A nanobody against a DUF4160 protein

The target is a DUF4160 domain-containing protein from Negativicutes, and the sequence shown may be just one domain of it.

Target: MLYKLLGYTIYFWSGDAGEPVHVHVCQGRPTENATKIWVGERVILEHNKSKIPDADLLKILRFVSQNKKRIIEQWNKHFGI

Starting nanobody: DVQLVESGGGLVQAGGSLRVSCAASGRTDTIATMGWFRQAPGKEREFVAAIGIFDGRTYYADSVKGRFTISRDSAKNTVYLQMNSLKPEDTAVYYCAATNVFGDNAVKSLDNYNYWGQGTQVTVSS

Co-folded model of the target and the binder:
């Protein structure tokens, strides 16, 4: 778990190795439909299959954008890159 | 997959107004920004306007600022471009486009757009 926001959990996990930096967002337990956001120079919404309401998703996207350097650092540290 | 369908193009006299719209369907949960580009004969496709789907933030090319207004109807996954004070140099095919990019001036670059409509012709007569 990287962050908690609005009752959502923002995270990545060990199975994400080899992919570009990204986070998952879920309410409750992680699922395969958890919302996915790529984190790099740009913040890119891969999908919102978990159907997070637009108002909450906006706040999450803003948070991820504001913290993208930290997220990338945590990813790199976790995967030794 | 996302489909974008433009409508509302046509012929209008200089100084007139026209409204074009773009409806998105399919996997619209991948869209963070929708926008408009245009291409006049013999010219490169250029940015016109964009709107963030979640925050409503608007972006405009300098050449249309103050004359064009982009807006959206979130209930219908539809964006509109209201074009006022039209000039002959606004004559072009107008393309709707969509991107996953959130909250960034990069939305002005056509290279960041994943989905495109077929275009609608706007002709401004002098």
């Amino acid at each position: 778990m990287l962050y908690k926001l609005l009752g959502y959990t923002i995270y990545f996990w060990s199975g994400d190795a080899g992919e570009p930096v990204h986070v998952h967002v879920c309410q409750g337990r992680p699922t395969e439909n958890a919302t996915k956001i790529w984190v790099g120079e740009r913040v890119i919404l891969e999908h919102n299959k978990s159907k997070i309401p637009d108002a909450d998703l906006l706040k999450i996207l803003r948070f991820v954008s504001q913290n993208k350097k930290r997220i990338i650092e945590q990813w790199n540290k976790h995967f030794g890159i | 997959d996302v489909q974008l369908v433009e409508s509302g193009g046509g012929l209008v006299q200089a100084g007139g107004s026209l409204r074009v719209s773009c409806a998105a369907s399919g996997r619209t949960d991948t869209i963070a920004t929708m926008g408009w580009f245009r291409q006049a004969p013999g010219k490169e496709r250029e940015f016109v306007a964009a709107i963030g789907i979640f925050d409503g933030r608007t972006y405009y090319a300098d050449s249309v600022k103050g004359r064009f207004t982009i807006s959206r109807d979130s209930a219908k996954n539809t964006v509109y471009l209201q074009m006022n004070s039209l000039k002959p140099e606004d004559t072009a095919v107008y393309y709707c486009a969509a991107t996953n990019v959130f909250g960034d001036n990069a939305v002005k670059s056509l290279d960041n757009y994943n989905y495109w409509g077929q275009g609608t012709q706007v002709t401004v007569s002098s």

The site combines a strand, V43 to H47, with its flanking loops and a helix running through D54, L57, L58, L61, R62 and S65. Numbering is sequential along each chain, with no antibody scheme. Every structure here is computed, as is every verdict on whether binding rises, falls or holds.

The starting nanobody is our first reference. Its CDR1 lies by the target's N48 and K49, its CDR2 meets the helix, and its CDR3 pairs with the strand, backbone to backbone. Substitutions are always in the nanobody.

We begin with F54L/V101I, which ranks higher and becomes the reference. In CDR2, F54 lies against the target's L45, D54, L57, L58 and L61, while leucine keeps only D54, L57 and L58. In CDR3, the longer isoleucine adds target I44 to valine's contact with R42. Either change could be responsible, but evidently a residue can lose contacts while the design improves.

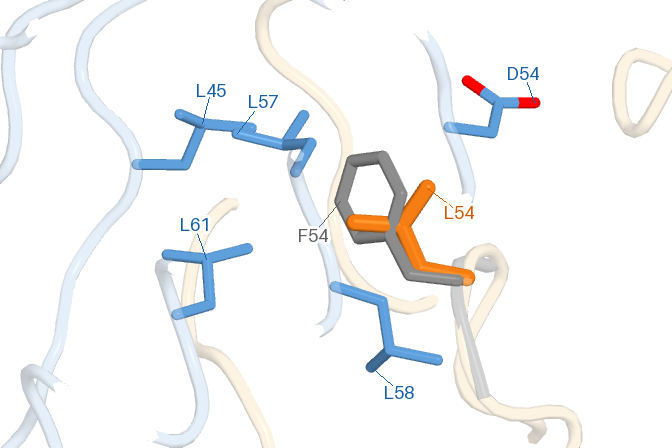
F54L beside target L45, D54, L57, L58 and L61, with the old side chain gray, the new one orange and target residues blue. The close-ups each come from a single predicted structure, whose polar contacts are dashed; some don't hold up in repeat predictions, and the text doesn't count them.

L54E ranks far lower, and the mutant has no reliable docking. Leucine rests on the target's D54, L57 and L58. Glutamate would put a negative charge against two leucines and beside another acid, the likely reason for the loss.

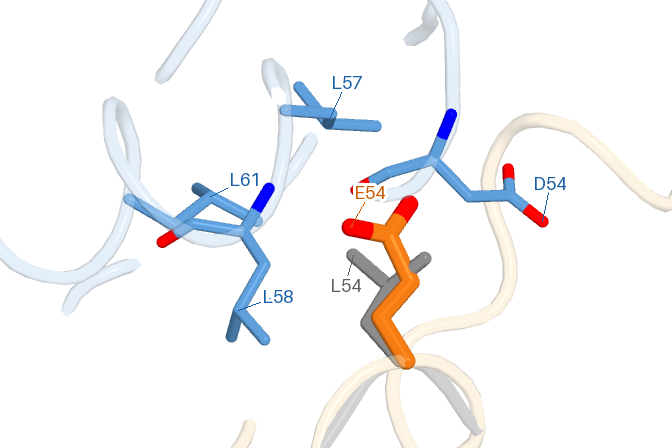
L54E laid onto the reference pose, with target D54, L57, L58 and L61.

D29N/F102R also ranks far lower, with no dependable placement. In the reference, D29 of CDR1 hydrogen-bonds to the backbone of target N48, and F102 of CDR3 sits among target V43, L58, L61 and R62. Arginine seems ill suited to a greasy patch with a positive neighbor, though the two substitutions cannot be separated.

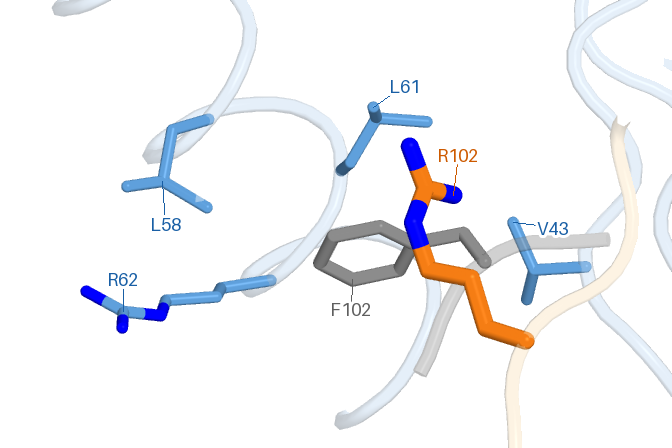
F102R laid onto the reference pose, with target V43, L58, L61 and R62.

With I101F/V107L the design ranks higher, and both carry forward. Phenylalanine covers target R42 and I44, as isoleucine does, and neither residue at 107 makes lasting contact. Elsewhere, the nanobody's R27 trades its proximity to the like-charged target K49 for a hydrogen bond to the E46 backbone, its D55 pairs with target R62, and its D29 releases N48. The gain may lie in these shifts.

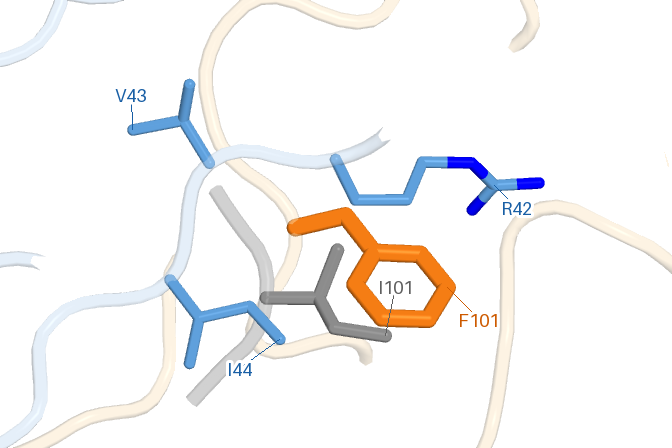
I101F with target R42, V43 and I44.

T30R/G103D ranks higher and gives us a new reference. In CDR1, threonine touches only target L45, whereas arginine also reaches E46 and forms a salt bridge. In CDR3, glycine merely grazes target S65, while aspartate bridges to R42 and K68 and hydrogen-bonds to the V43 backbone. Each new charge meets its opposite, so both may help.

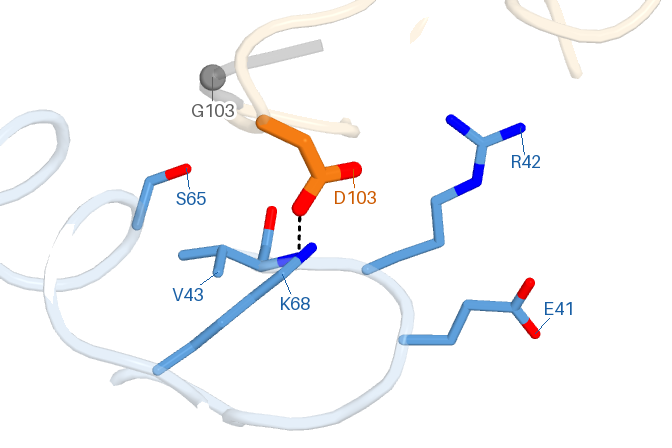
G103D with target E41, R42, V43, S65 and K68.

F102Y ranks about level, so phenylalanine stays. Tyrosine preserves the backbone bond to target V43 and the packing against V43 and L61, exchanging L45 for L58. The site appears to accept the hydroxyl without rewarding it.

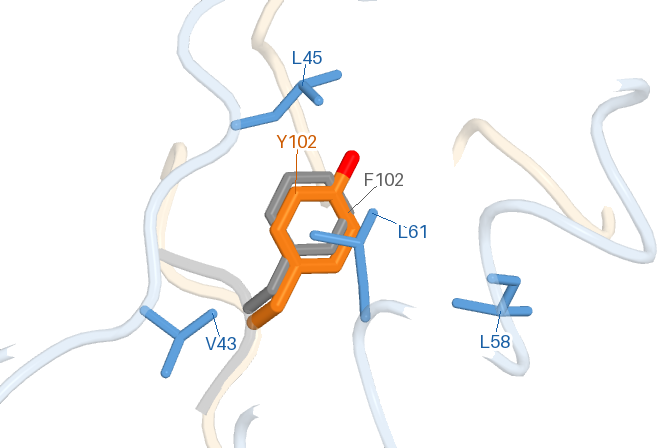
F102Y with target V43, L45, L58 and L61.

The CDR3 pair D103N/D111L ranks far lower, and no trustworthy complex emerges. Asparagine lacks the charge with which D103 engages target R42 and K68. Leucine removes another acid at a position that hydrogen-bonds to R42 through backbone. Losing negative charge near that arginine is a plausible cause.

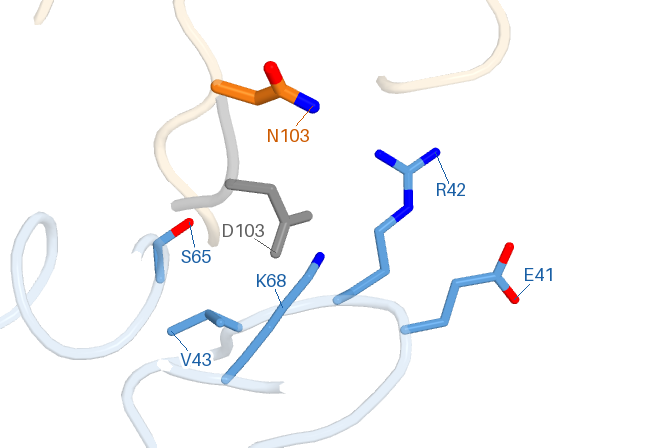
D103N laid onto the reference pose, with target E41, R42, V43, S65 and K68.

D29K/R30K ranks far lower too. D29 only brushes target L45 and H47, but R30 lies against L45 and E46 and bridges to the latter. Both lysines end up just skimming L45. Keeping a positive charge at 30 does not preserve the bridge here, perhaps because lysine is shorter, or because the charge reversal next door disturbs the loop.

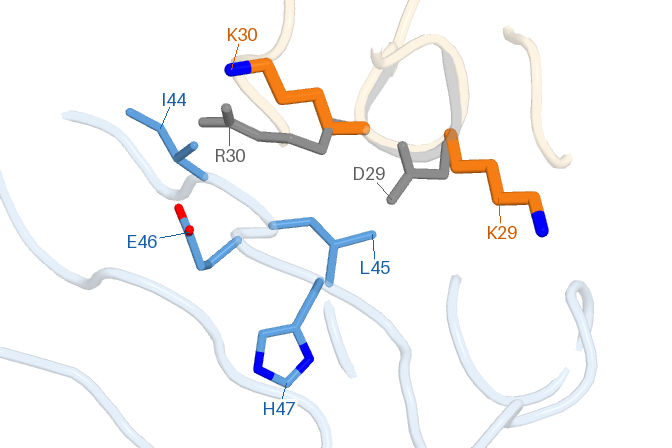
R30K and D29K with target I44, L45, E46 and H47.

For L54F/N100D, the ranking is far lower and the binding mode uncertain. Position 54 regains its original ring, facing target D54, L57 and L58. N100, in light contact with target V43, I44 and L45, becomes an acid. Since the starting design docks with F54, a charge against this nonpolar stretch is the stronger suspect.

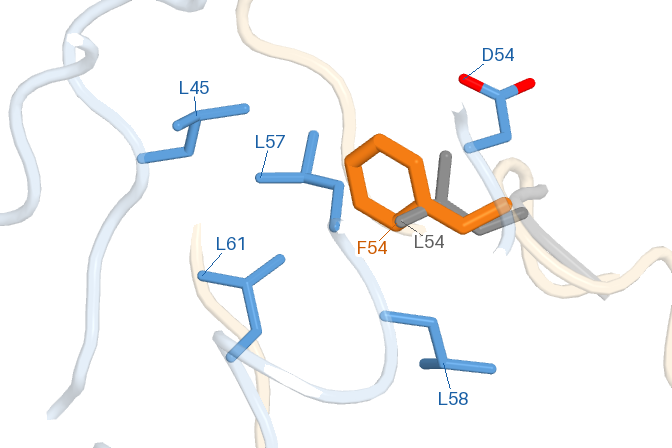
L54F with target L45, D54, L57, L58 and L61.

N105E/D111E leaves the ranking essentially unchanged and is set aside. In CDR3, position 105 loses a marginal contact with target R42, and the hydrogen bond from 111 to R42 fades to a faint touch. Those particular contacts seem dispensable, at least with an acid still at 111.

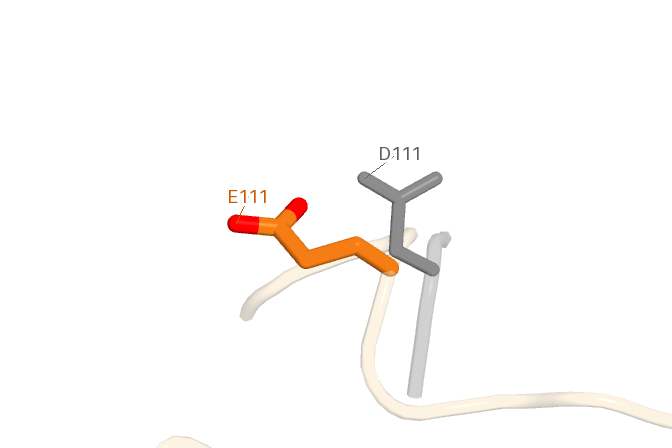
D111E, with no target residue close enough to be drawn.

F101I ranks on a par with the reference, which keeps its phenylalanine. Both side chains cover target R42 and I44. The nanobody's D29 gains bonds to the N48 and K49 backbone, while its D103 loses some contact with R42 and V43. This suggests that the earlier gain from I101F/V107L need not have come from the ring.

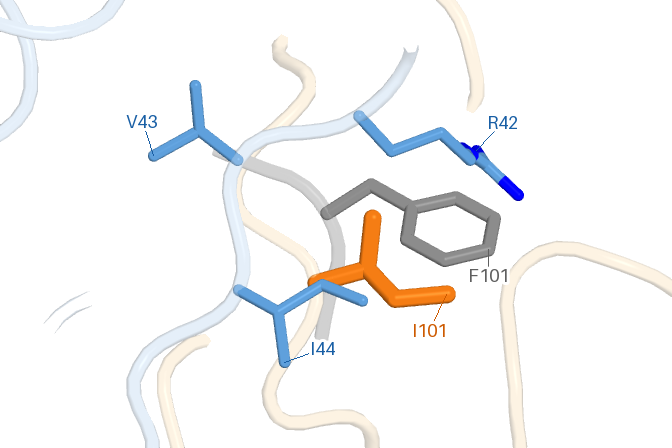
F101I with target R42, V43 and I44.

F101M/N112Y ranks far lower. Methionine holds target R42 but lets go of I44, and tyrosine, also in CDR3, presses on R42 where asparagine hardly reaches it. The nanobody's D103 again loses contacts, although hydrogen bonds appear elsewhere. Lost packing or crowding around R42 might contribute, but the contacts do not explain so large a drop.

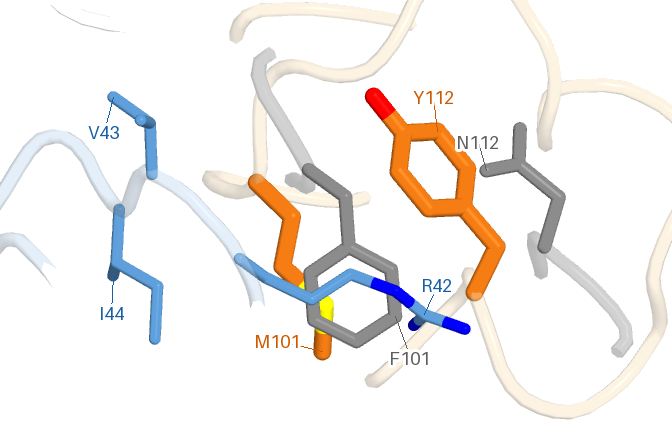
F101M and N112Y with target R42, V43 and I44.

On its own, D29Y ranks lower. Tyrosine settles against target H47, which aspartate only grazes, but the nanobody's R27 loses its bond to the E46 backbone and R30 its packing on E46. The ring seems to buy one contact at its neighbors' expense.

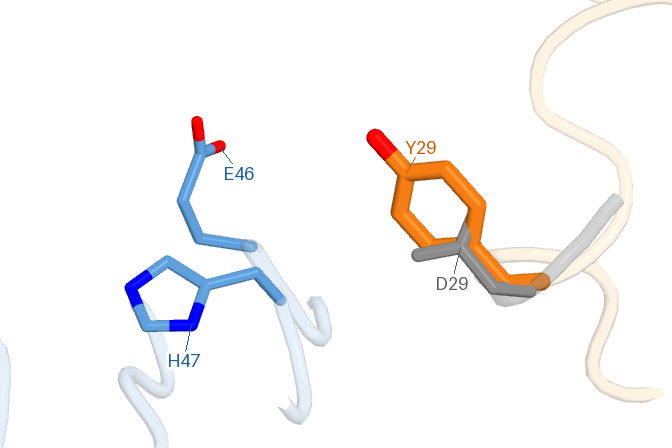
D29Y with target E46 and H47.

A32V ranks higher and becomes the reference. Alanine at this CDR1 position makes no stable contact, whereas valine reaches target L45. The nanobody's D29 also engages H47 and N48, though its D55 loses the bridge to R62 and its F102 leaves L45. A little more nonpolar bulk probably fills a gap and helps seat the loop.

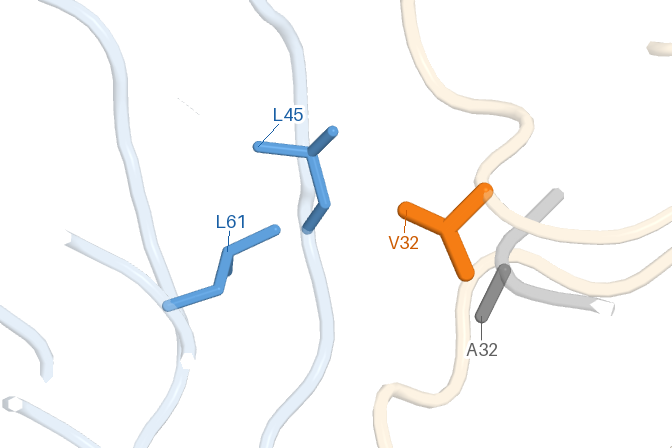
A32V with target L45 and L61.

R57K, in CDR2, ranks much the same and is not kept. Arginine sits near the like-charged target R62, and lysine makes no persistent contact. That repulsion apparently costs little.

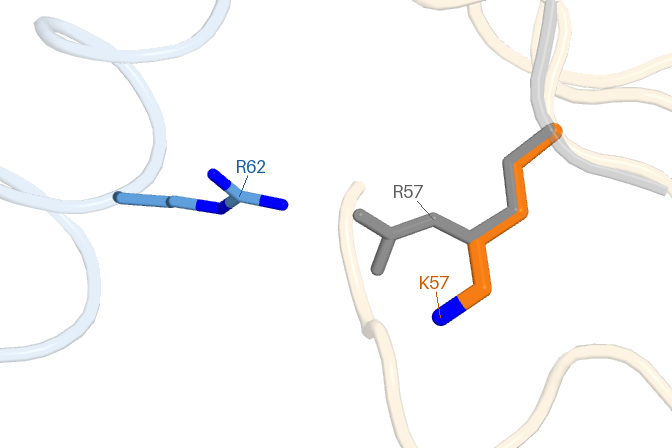
R57K with target R62.

L54F/N100L ranks far lower. Phenylalanine adds target L61 to leucine's contacts. Leucine at 100 lies against target I44 but loses the hydrogen bonds N100 makes to the L45 backbone, and the nanobody's D29 leaves H47 and N48. Extra packing seems a poor exchange for strand pairing, although F54 may share the blame.

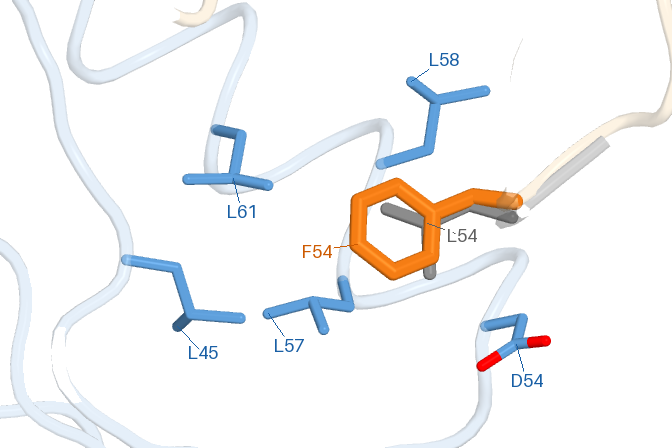
L54F with target L45, D54, L57, L58 and L61.

L54A/N112Y likewise ranks far lower. Alanine retains target D54 and L58 but falls short of L57, while position 112 scarcely meets R42 before or after. An underfilled helix contact is plausible, but Y112 now appears in two much poorer mutants and could itself be harmful.

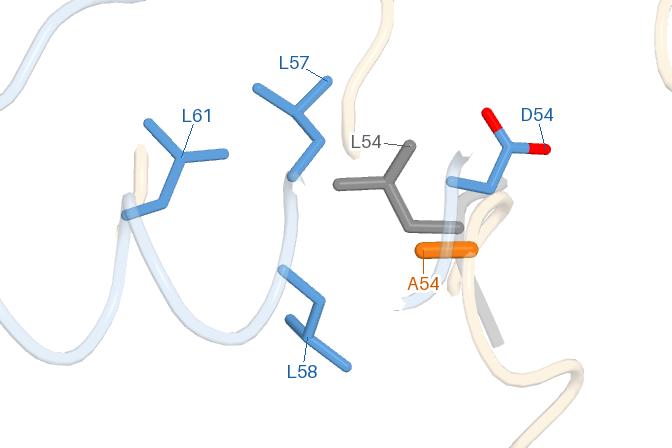
L54A with target D54, L57, L58 and L61.

The best design overall is therefore the A32V mutant, which carries T30R/A32V/F54L/V101F/G103D/V107L. It ranks far higher than the start, with a confidently predicted interface.

Final nanobody: DVQLVESGGGLVQAGGSLRVSCAASGRTDRIVTMGWFRQAPGKEREFVAAIGILDGRTYYADSVKGRFTISRDSAKNTVYLQMNSLKPEDTAVYYCAATNFFDDNALKSLDNYNYWGQGTQVTVSS

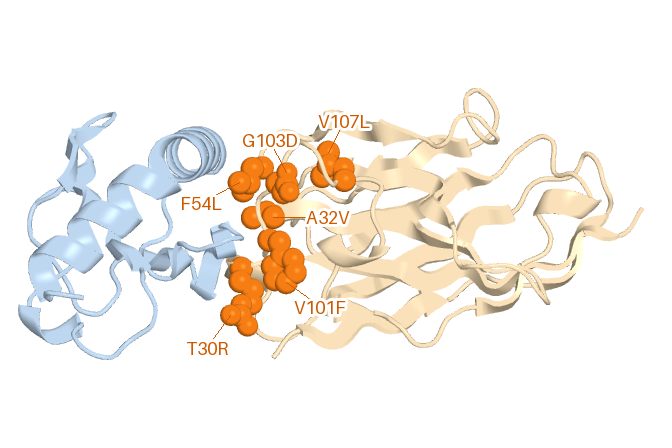
The final complex, with the target pale blue, the nanobody pale orange and side chains that differ from the start as orange spheres.

What does this target want from a binder? The predictions favor nonpolar side chains over its strand and helix: valine at nanobody position 32 against L45, leucine at 54 against L57 and L58, phenylalanine or isoleucine at 101 over R42 and I44, and phenylalanine or tyrosine at 102 against V43, L58 and L61. They also favor backbone pairing with the target strand, through N100 and F102.

Around that core they favor complementary charges. The nanobody's R27 and R30 bridge to target E46, its framework K76 to D54 and its D104 to R62, while D29 holds the N48 and K49 backbone. Acids at 103 and 111 look worth keeping, although the salt bridges of D103 do not persist in the final model.

The clearest things to avoid are an acid at 54 and a bulky ring at 29. On the less certain evidence of paired substitutions, the predictions also disfavor replacing N100 or R30, shrinking 54, and placing arginine at 102 or tyrosine at 112.